The target is a DUF6457 domain-containing protein, or possibly one domain of it, with this sequence: MAVDDEMQVLSEWCEQLAKALQIPDLDVDQELLLDVARKAADQVIHAAAPVTAYMVGYVAGHKAGGGNAEGSREATARAADIAFRLCEDRANSKDGGGAGHTGVM

Its site is a helical surface of acidic and basic side chains mixed with nonpolar ones. The starting design is a 93-residue minibinder: SLEEMHFRMNMAAYKQERMIRKIKAAKFTEKDREALIKIAKEALALMKKYVASKSEKEARKIAEKVRAKEEELAEKLKALGSPLYAKFIKMIN

Predicted structure:
Amino acid sequence: MAVDDEMQVLSEWCEQLAKALQIPDLDVDQELLLDVARKAADQVIHAAAPVTAYMVGYVAGHKAGGGNAEGSREATARAADIAFRLCEDRANSKDGGGAGHTGVM
Amino acid sequence: SLEEMHFRMNMAAYKQERMIRKIKAAKFTEKDREALIKIAKEALALMKKYVASKSEKEARKIAEKVRAKEEELAEKLKALGSPLYAKFIKMIN
């Protein structure tokens, strides 16, 4: 199955699921969520992918609903950035202490 | 702010990692694939350097180099007639 076909199937599924969950106006940044899930699977374990995506979505929903004027995509991107940075810190720690981060004690 | 600039460039870095995966999966000669990946990885390294920068002045100088590498990658994708050209332009705009 071509990658474009899979993304189309995913988009149709997300639309159907959003209607069923009664959040039809949710703007899902599918490629961002796939990127953060992939990074977590690669740097932690495969099971981290769905868990990380859930936690990013939960925080994003809380931030967007908590009086913050930022859009859902922006809130998701900011939460995903935190997850990306933690994954990168983990990768650097595997290199035997070559990390340039200060204050990790 | 510098923190905001870093956030935006870090998002661009993840998109660049995505583009590298697309180049690896696409149909190219090995020579063309290697050349494209080299340019894309150079752009990614500059993006990481940008995110590590300590001042707006430093960040802006690195951004000029990032833009030059993005232009180089776009031109090579266009010259090869790759469908990834349109996707890359959308990604960086």
């Amino acid at each position: 199955m071509a990658v474009d076909d899979e993304m189309q199937v995913l988009s149709e599924w997300c639309e159907q699921l959003a209607k069923a969950l009664q959040i039809p106006d949710l703007d899902v940044d599918q490629e961002l969520l796939l990127d953060v899930a992939r990074k977590a699977a690669d740097q932690v374990i495969h099971a981290a992918a769905p868990v990380t995506a859930y936690m990013v979505g939960y925080v994003a929903g809380h931030k967007a609903g908590g009086g913050n004027a930022e859009g859902s995509r922006e809130a998701t991107a900011r939460a995903a950035d935190i997850a990306f940075r933690l994954c990168e810190d983990r990768a650097n720690s595997k290199d035997g202490g070559g990390a340039g981060h200060t204050g990790v004690m | 702010s510098l923190e905001e600039m870093h956030f935006r460039m870090n998002m661009a870095a993840y998109k660049q990692e995505r583009m590298i995966r697309k180049i690896k999966a696409a149909k190219f000669t090995e020579k063309d694939r290697e050349a494209l990946i080299k340019i894309a990885k150079e752009a990614l390294a500059l993006m990481k350097k940008y995110v590590a920068s300590k001042s707006e002045k430093e960040a802006r100088k690195i951004a000029e180099k990032v833009r030059a590498k993005e232009e180089e990658l776009a031109e090579k994708l266009k010259a090869l007639g790759s469908p990834l050209y349109a996707k890359f332009i959308k990604m960086i705009n």

All structures here are computed, and every binding outcome is a prediction from a modeled interface, not a measurement.

The binder meets the site with its first helix. At one end, its E4 and R8 form salt bridges with target R78 and E74, and its F7 rests against target A77, R78 and D81. In the middle, binder N10, M11 and Y14 cover target D81 and F84. Farther along, binder E17 pairs with target K39, R18 with target E31 and D35, and R21 with target D35. Each mutant is made from the current lead, the best binder so far.

The first mutation, K to E at position 49, is predicted to be tolerated, with no real change in binding. Neither side chain at this second-helix position keeps contact with the target. Binder K48 gains a salt bridge to target E88, but the starting design remains the current lead.

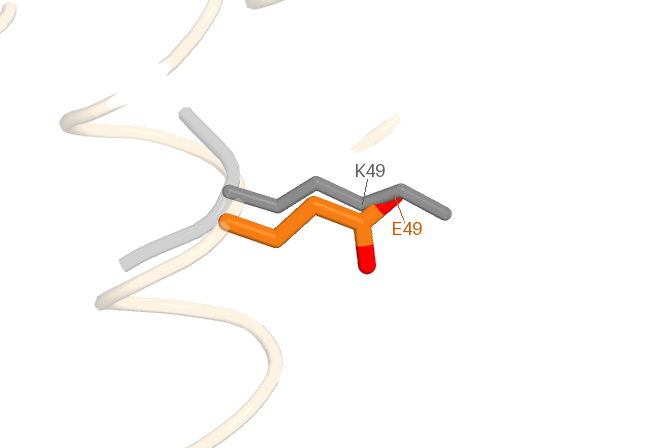
K to E at position 49, with the old side chain gray and the new one orange; target residues, blue in close-ups, are too distant to appear. Each close-up shows one of several predicted models, with close polar atoms joined by dashes; the text follows the consensus of the predictions, so the two can differ.

Combining F to R at position 7, Y to F at position 14 and R to D at position 18 is predicted to be severely damaging. The mutant cannot be placed reliably on the target. Aspartate may be repelled by target E31 and D35, though the mutations cannot be judged separately.

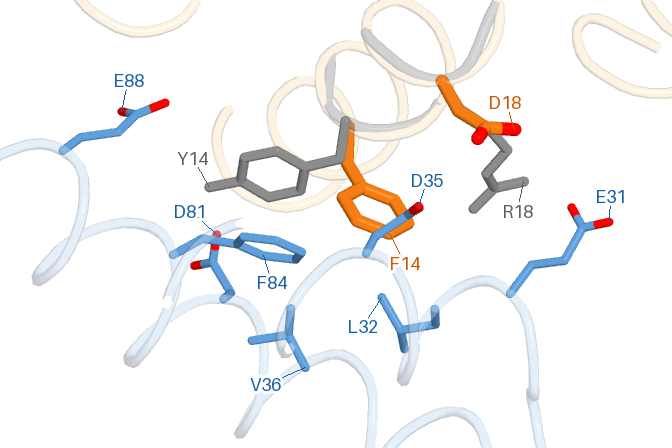
Y to F at position 14 and R to D at position 18, overlaid on the earlier pose near target E31, D35 and F84.

With K to E at position 41, affinity is expected to stay about the same. This second-helix position has no lasting target contact before or after the charge reversal, and the mutation is not kept.

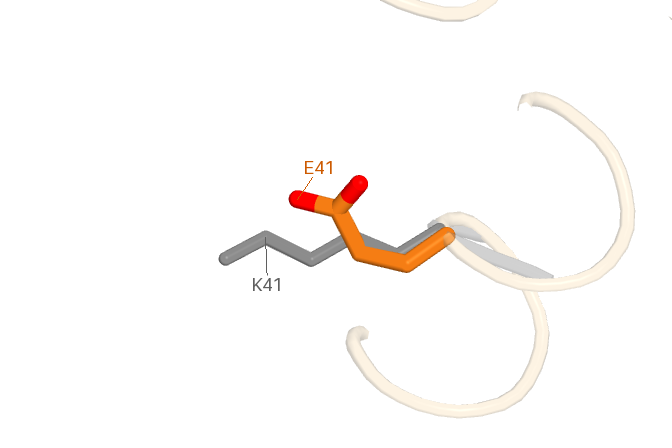
K to E at position 41, with no target residue near enough to draw.

Together, K to Y at position 22 and A to E at position 25 are expected to enhance affinity. Neither original residue holds onto the target, whereas the tyrosine lies against target V3 and hydrogen-bonds to target E31, and the glutamate grazes V3. Binder R18 also settles against target D35, and binder K48 pairs with target E88. The tyrosine's ring and hydroxyl plausibly extend the interface, but the credit belongs to the pair. This mutant becomes the current lead.

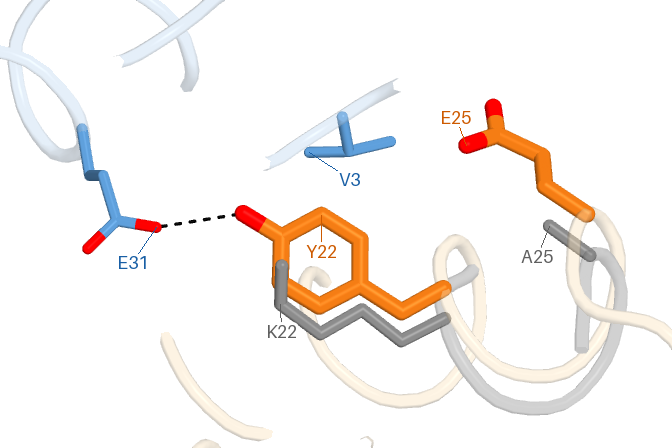
K to Y at position 22 and A to E at position 25, with target V3 and E31.

R to I at position 18 brings a large predicted loss. The arginine lies along target E31 and D35 and forms salt bridges with them. Short, branched and uncharged, isoleucine cannot complement these acids, which may be why no dependable binding arrangement emerges.

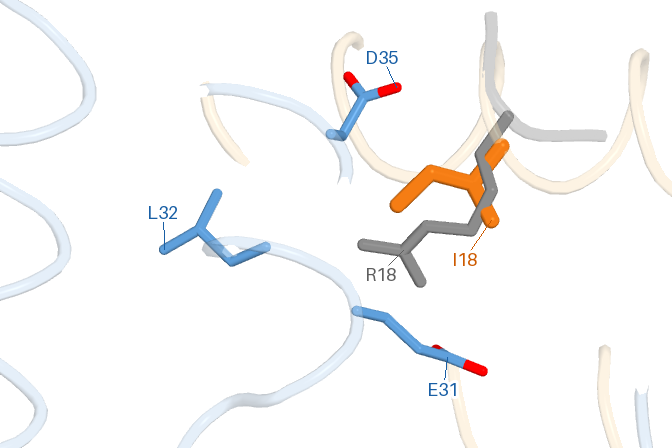
R to I at position 18, beside target E31, L32 and D35.

A mutant carrying K to E at position 27, K to E at position 49 and F to Y at position 88 is predicted to boost binding. The positions lie in a loop, the second helix and the fourth helix, and none steadily touches the target before or after, so contacts do not explain the result. The position 49 mutation made no clear difference alone in the starting design. All three pass into the current lead.

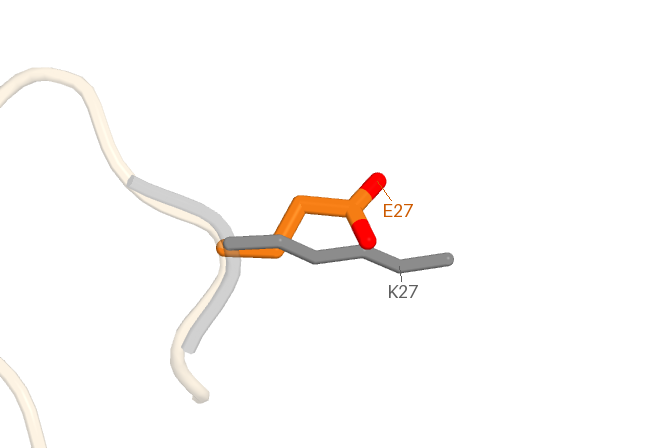
K to E at position 27, with no target residue within drawing range.

Changing Y to R at position 14, R to W at position 18 and R to E at position 21 is expected to reduce affinity sharply. In the current lead, Y14 hydrogen-bonds to target D81 and leans on D81 and F84, while the arginines serve target E31 and D35. The mutant's placement is uncertain, perhaps because this acidic patch loses its positive partners and faces a new acid.

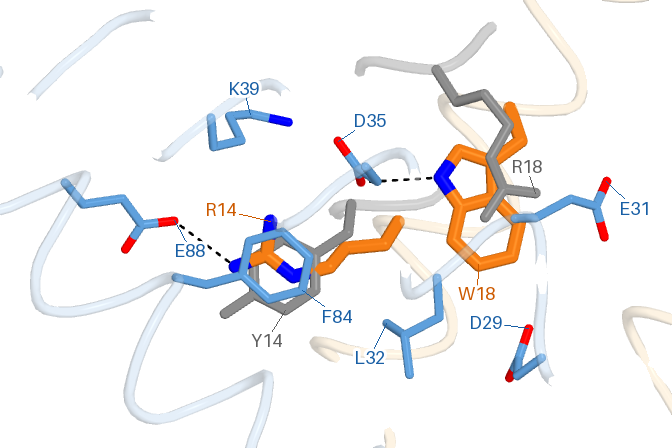
Y to R at position 14 and R to W at position 18, near target E31, D35, K39 and F84.

Y to F at position 14 with R to Q at position 21 is predicted to diminish binding greatly. Phenylalanine lacks the hydroxyl that bonds to target D81, and glutamine lacks the charge that pairs with target D35. No convincing complex results, and either change, or both, could be responsible.

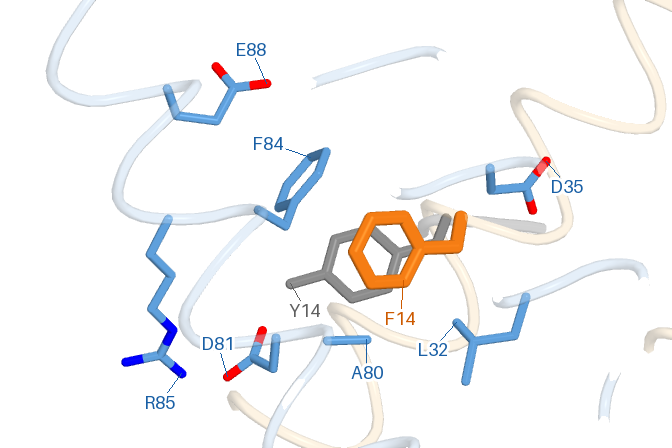
Y to F at position 14, among target D35, D81, F84 and R85.

The combination of F to Y at position 7, R to H at position 8 and R to F at position 21 is expected to hurt badly. It removes the arginines that pair with target E74 and D35 and adds a hydroxyl to the ring beside target A77. Lost charge pairing is a reasonable suspect, but the mutant's position is too uncertain to read new contacts.

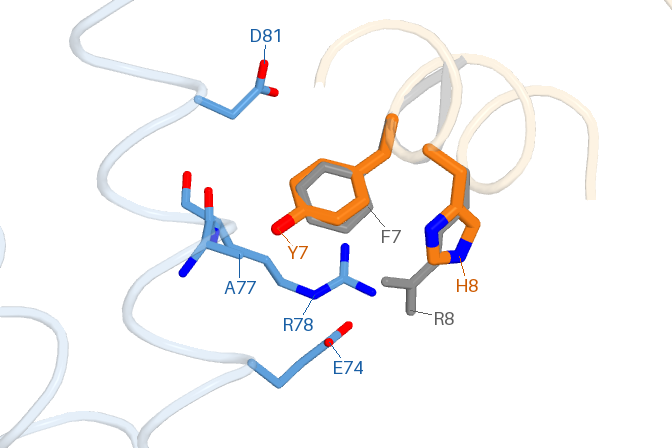
F to Y at position 7 and R to H at position 8, overlaid on the earlier pose by target E74, A77, R78 and D81.

On its own, F to E at position 7 is predicted to be highly damaging. A ring that covers target A77, R78 and D81 gives way to a carboxylate, and the binder finds no well-defined placement. Lost nonpolar packing and repulsion from D81 may both contribute.

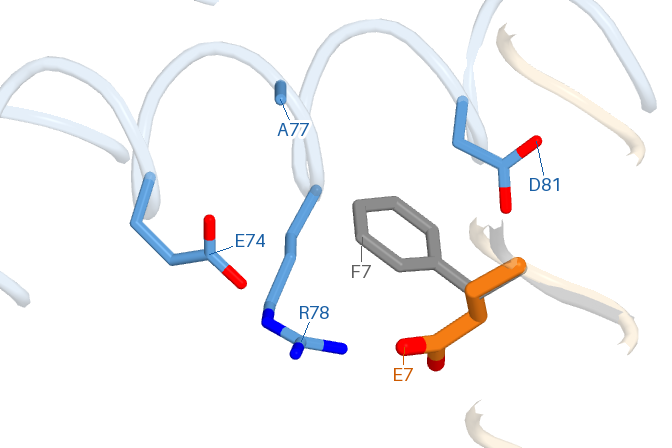
F to E at position 7, overlaid on the earlier pose with target A77, R78 and D81.

For E to S at position 4, F to L at position 7 and R to K at position 21, the predicted loss is large. Serine cannot form the salt bridge to target R78, leucine lacks a flat aromatic face, and lysine offers target D35 a smaller charged group. With no trustworthy model of the complex, their shares are unknown.

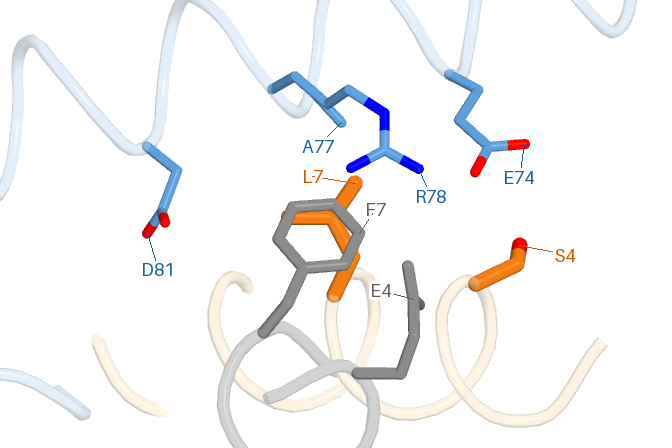
E to S at position 4 and F to L at position 7, facing target A77, R78 and D81.

Introducing M to E at position 11, Y to R at position 14 and R to W at position 21 is expected to reduce affinity greatly. Position 11 trades packing on target D81 for a like charge near target E74. The new arginine touches target F84 and pairs with target E88, but sits near the target's positive K39. The tryptophan contacts target V3 and R38 without replacing the bridge to target D35. Hydrogen bonds from binder positions 10 and 14 to D81 also vanish, so the new contacts apparently fail to repay the old.

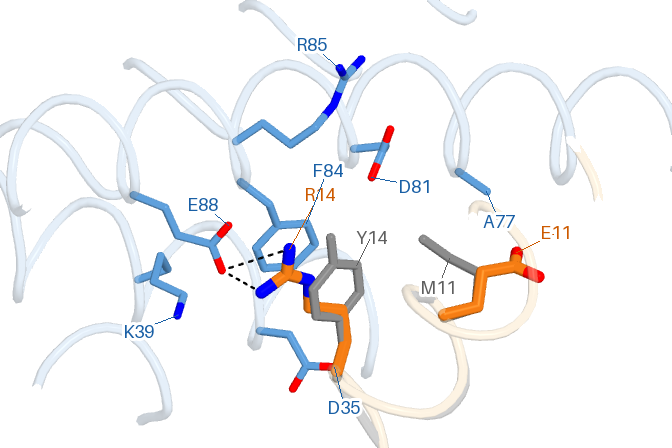
M to E at position 11 and Y to R at position 14, with target K39, D81, F84 and E88.

N to R at position 10 is predicted to be advantageous. Asparagine offers target D81 a hydrogen bond, while arginine forms a salt bridge with it and stretches along target D81 and R85. Charge pairing and added packing seem to outweigh the nearby positive charge of R85. The mutation joins the current lead.

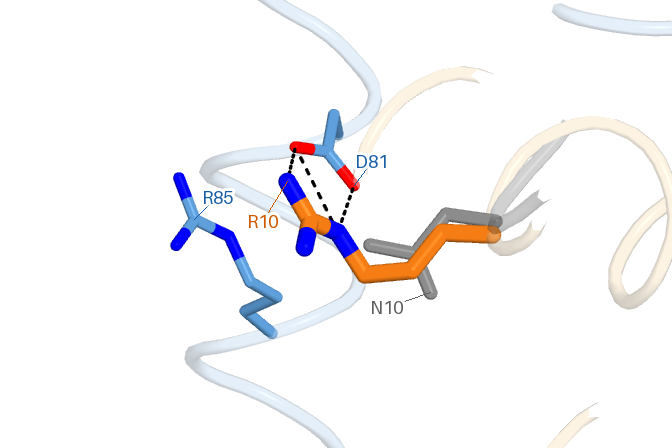
N to R at position 10, beside target D81 and R85.

Pairing R to K at position 10 with L to M at position 44 gives a large predicted loss. Lysine keeps the bridge to target D81 but stops packing against target R85 while remaining near its charge. This suggests that arginine's broad, flat tip matters, although position 44, away from the interface in the second helix, may also play a part.

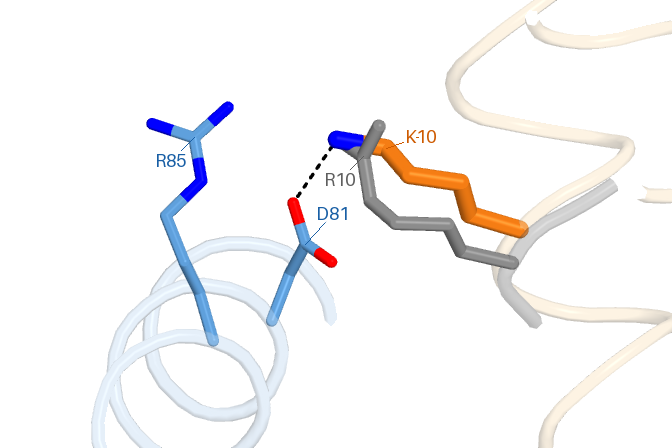
R to K at position 10, with target D81 and R85.

F to Y at position 7 plus R to E at position 10 is predicted to diminish binding steeply. The mutant has no reliable bound arrangement. Glutamate would turn attraction to target D81 into repulsion, and the added hydroxyl might disturb packing near target A77, but neither effect is isolated.

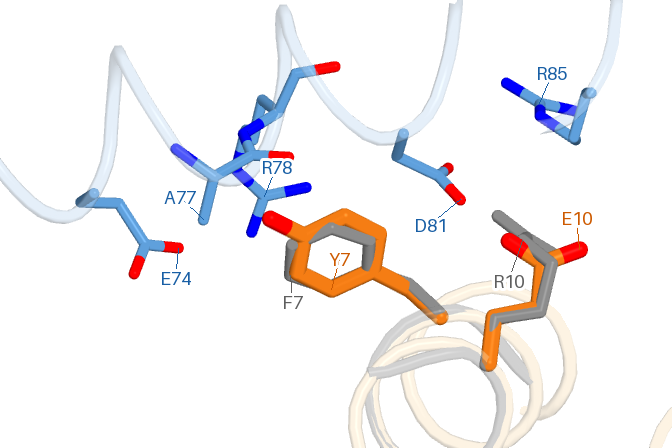
F to Y at position 7 and R to E at position 10, overlaid on the earlier pose near target A77, D81 and R85.

The mutations E to A at position 4 and E to I at position 27 are expected to hurt. Alanine gives up the salt bridge to target R78, and binder E3 takes it over, possibly as an imperfect substitute. The loop position stays clear of the target, though an indirect effect cannot be excluded.

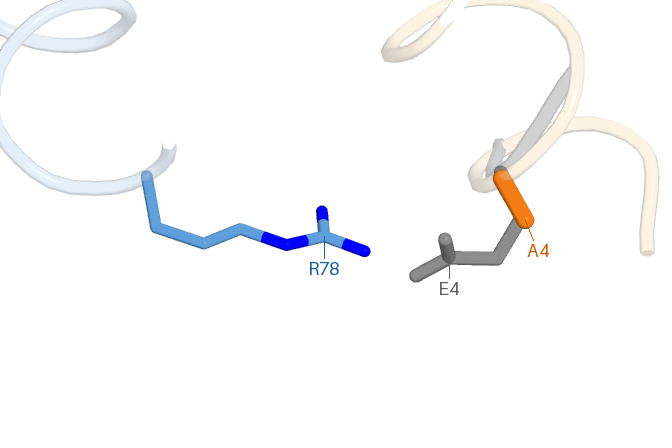
E to A at position 4, opposite target R78.

F to H at position 7, made with E to Q at position 25, is expected to reduce affinity. Histidine still lies against target R78 and D81 and hydrogen-bonds to D81, but leaves target A77, while binder R8 loses its bridge to target E74. The glutamine only brushes target V3. A smaller, more polar ring may fit this patch less well.

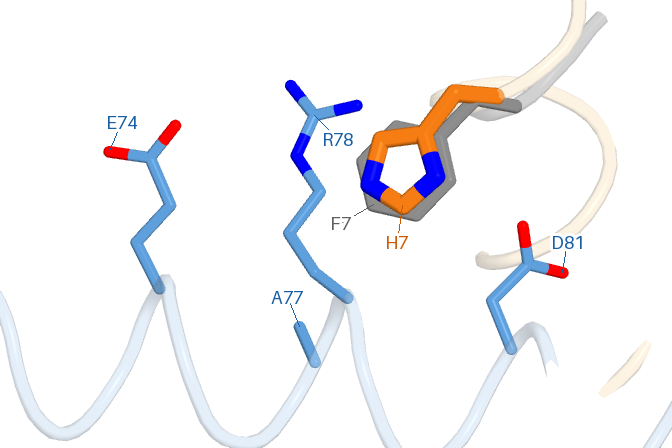
F to H at position 7, near target E74, A77, R78 and D81.

R to A at position 18 is predicted to diminish binding greatly. Alanine only grazes target D35, giving up the arginine's packing and salt bridges with target E31 and D35. Binder K87 now pairs with E31, but this apparently cannot replace a long, positive side chain that reaches both acids.

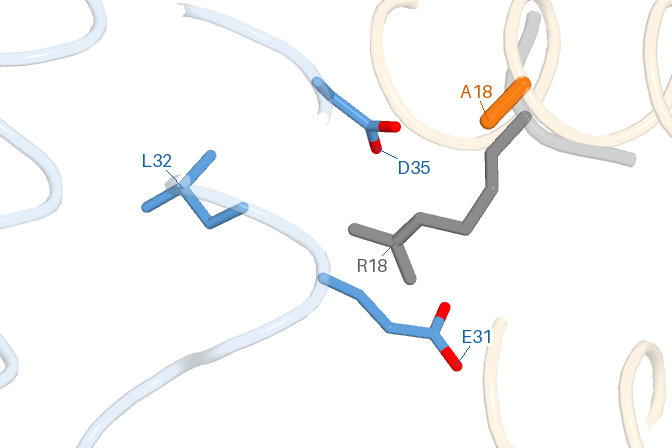
R to A at position 18, beside target E31, L32 and D35.

Mutating F to Q at position 7 is predicted to be strongly damaging. Glutamine merely skims target A77, R78 and D81, and binder E4 and R8 lose their salt bridges. The phenyl ring therefore appears both to cover the patch and to hold neighboring charges in place.

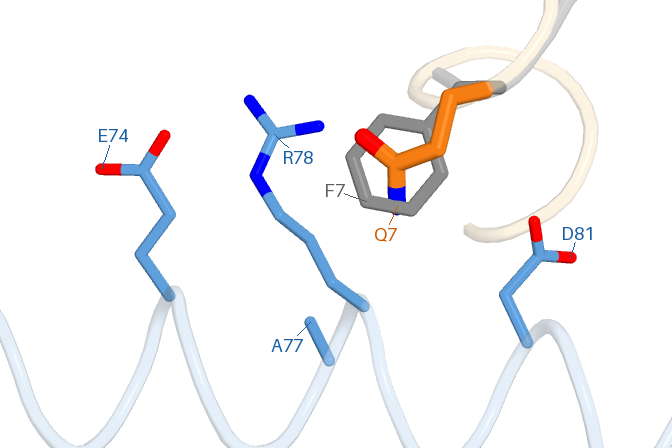
F to Q at position 7, with target E74, A77, R78 and D81.

The best design overall carries N to R at position 10, K to Y at position 22, A to E at position 25, K to E at positions 27 and 49, and F to Y at position 88. It is predicted to bind far better than the starting design, through a confidently modeled interface. Its sequence is: SLEEMHFRMRMAAYKQERMIRYIKEAEFTEKDREALIKIAKEALALMKEYVASKSEKEARKIAEKVRAKEEELAEKLKALGSPLYAKYIKMIN

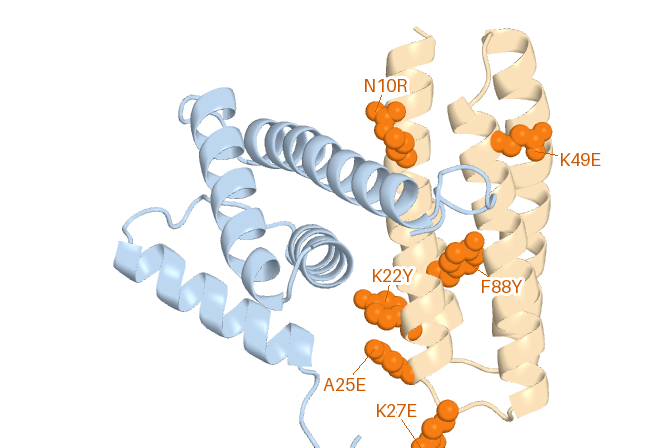
The final complex, with the target pale blue, the binder pale orange and the side chains that differ from the start as orange spheres.

The predictions favor a binder whose first helix combines aromatic packing with arginines facing the target's acids. The clearest preferences, each tested by single mutations, are phenylalanine at position 7 over target A77, R78 and D81, arginine at position 10 along target D81 and R85, and arginine at position 18 between target E31 and D35. Combined mutations lend less direct support to tyrosine at position 14 against target D81 and F84, arginine at position 21 paired with target D35, and tyrosine at position 22 bonded to target E31. Binder M11 adds packing, while binder E4, R8 and E17 complement target R78, E74 and K39. The predictions argue against smaller or more polar side chains at position 7, short uncharged ones at position 18, and new acids opposite the target's own.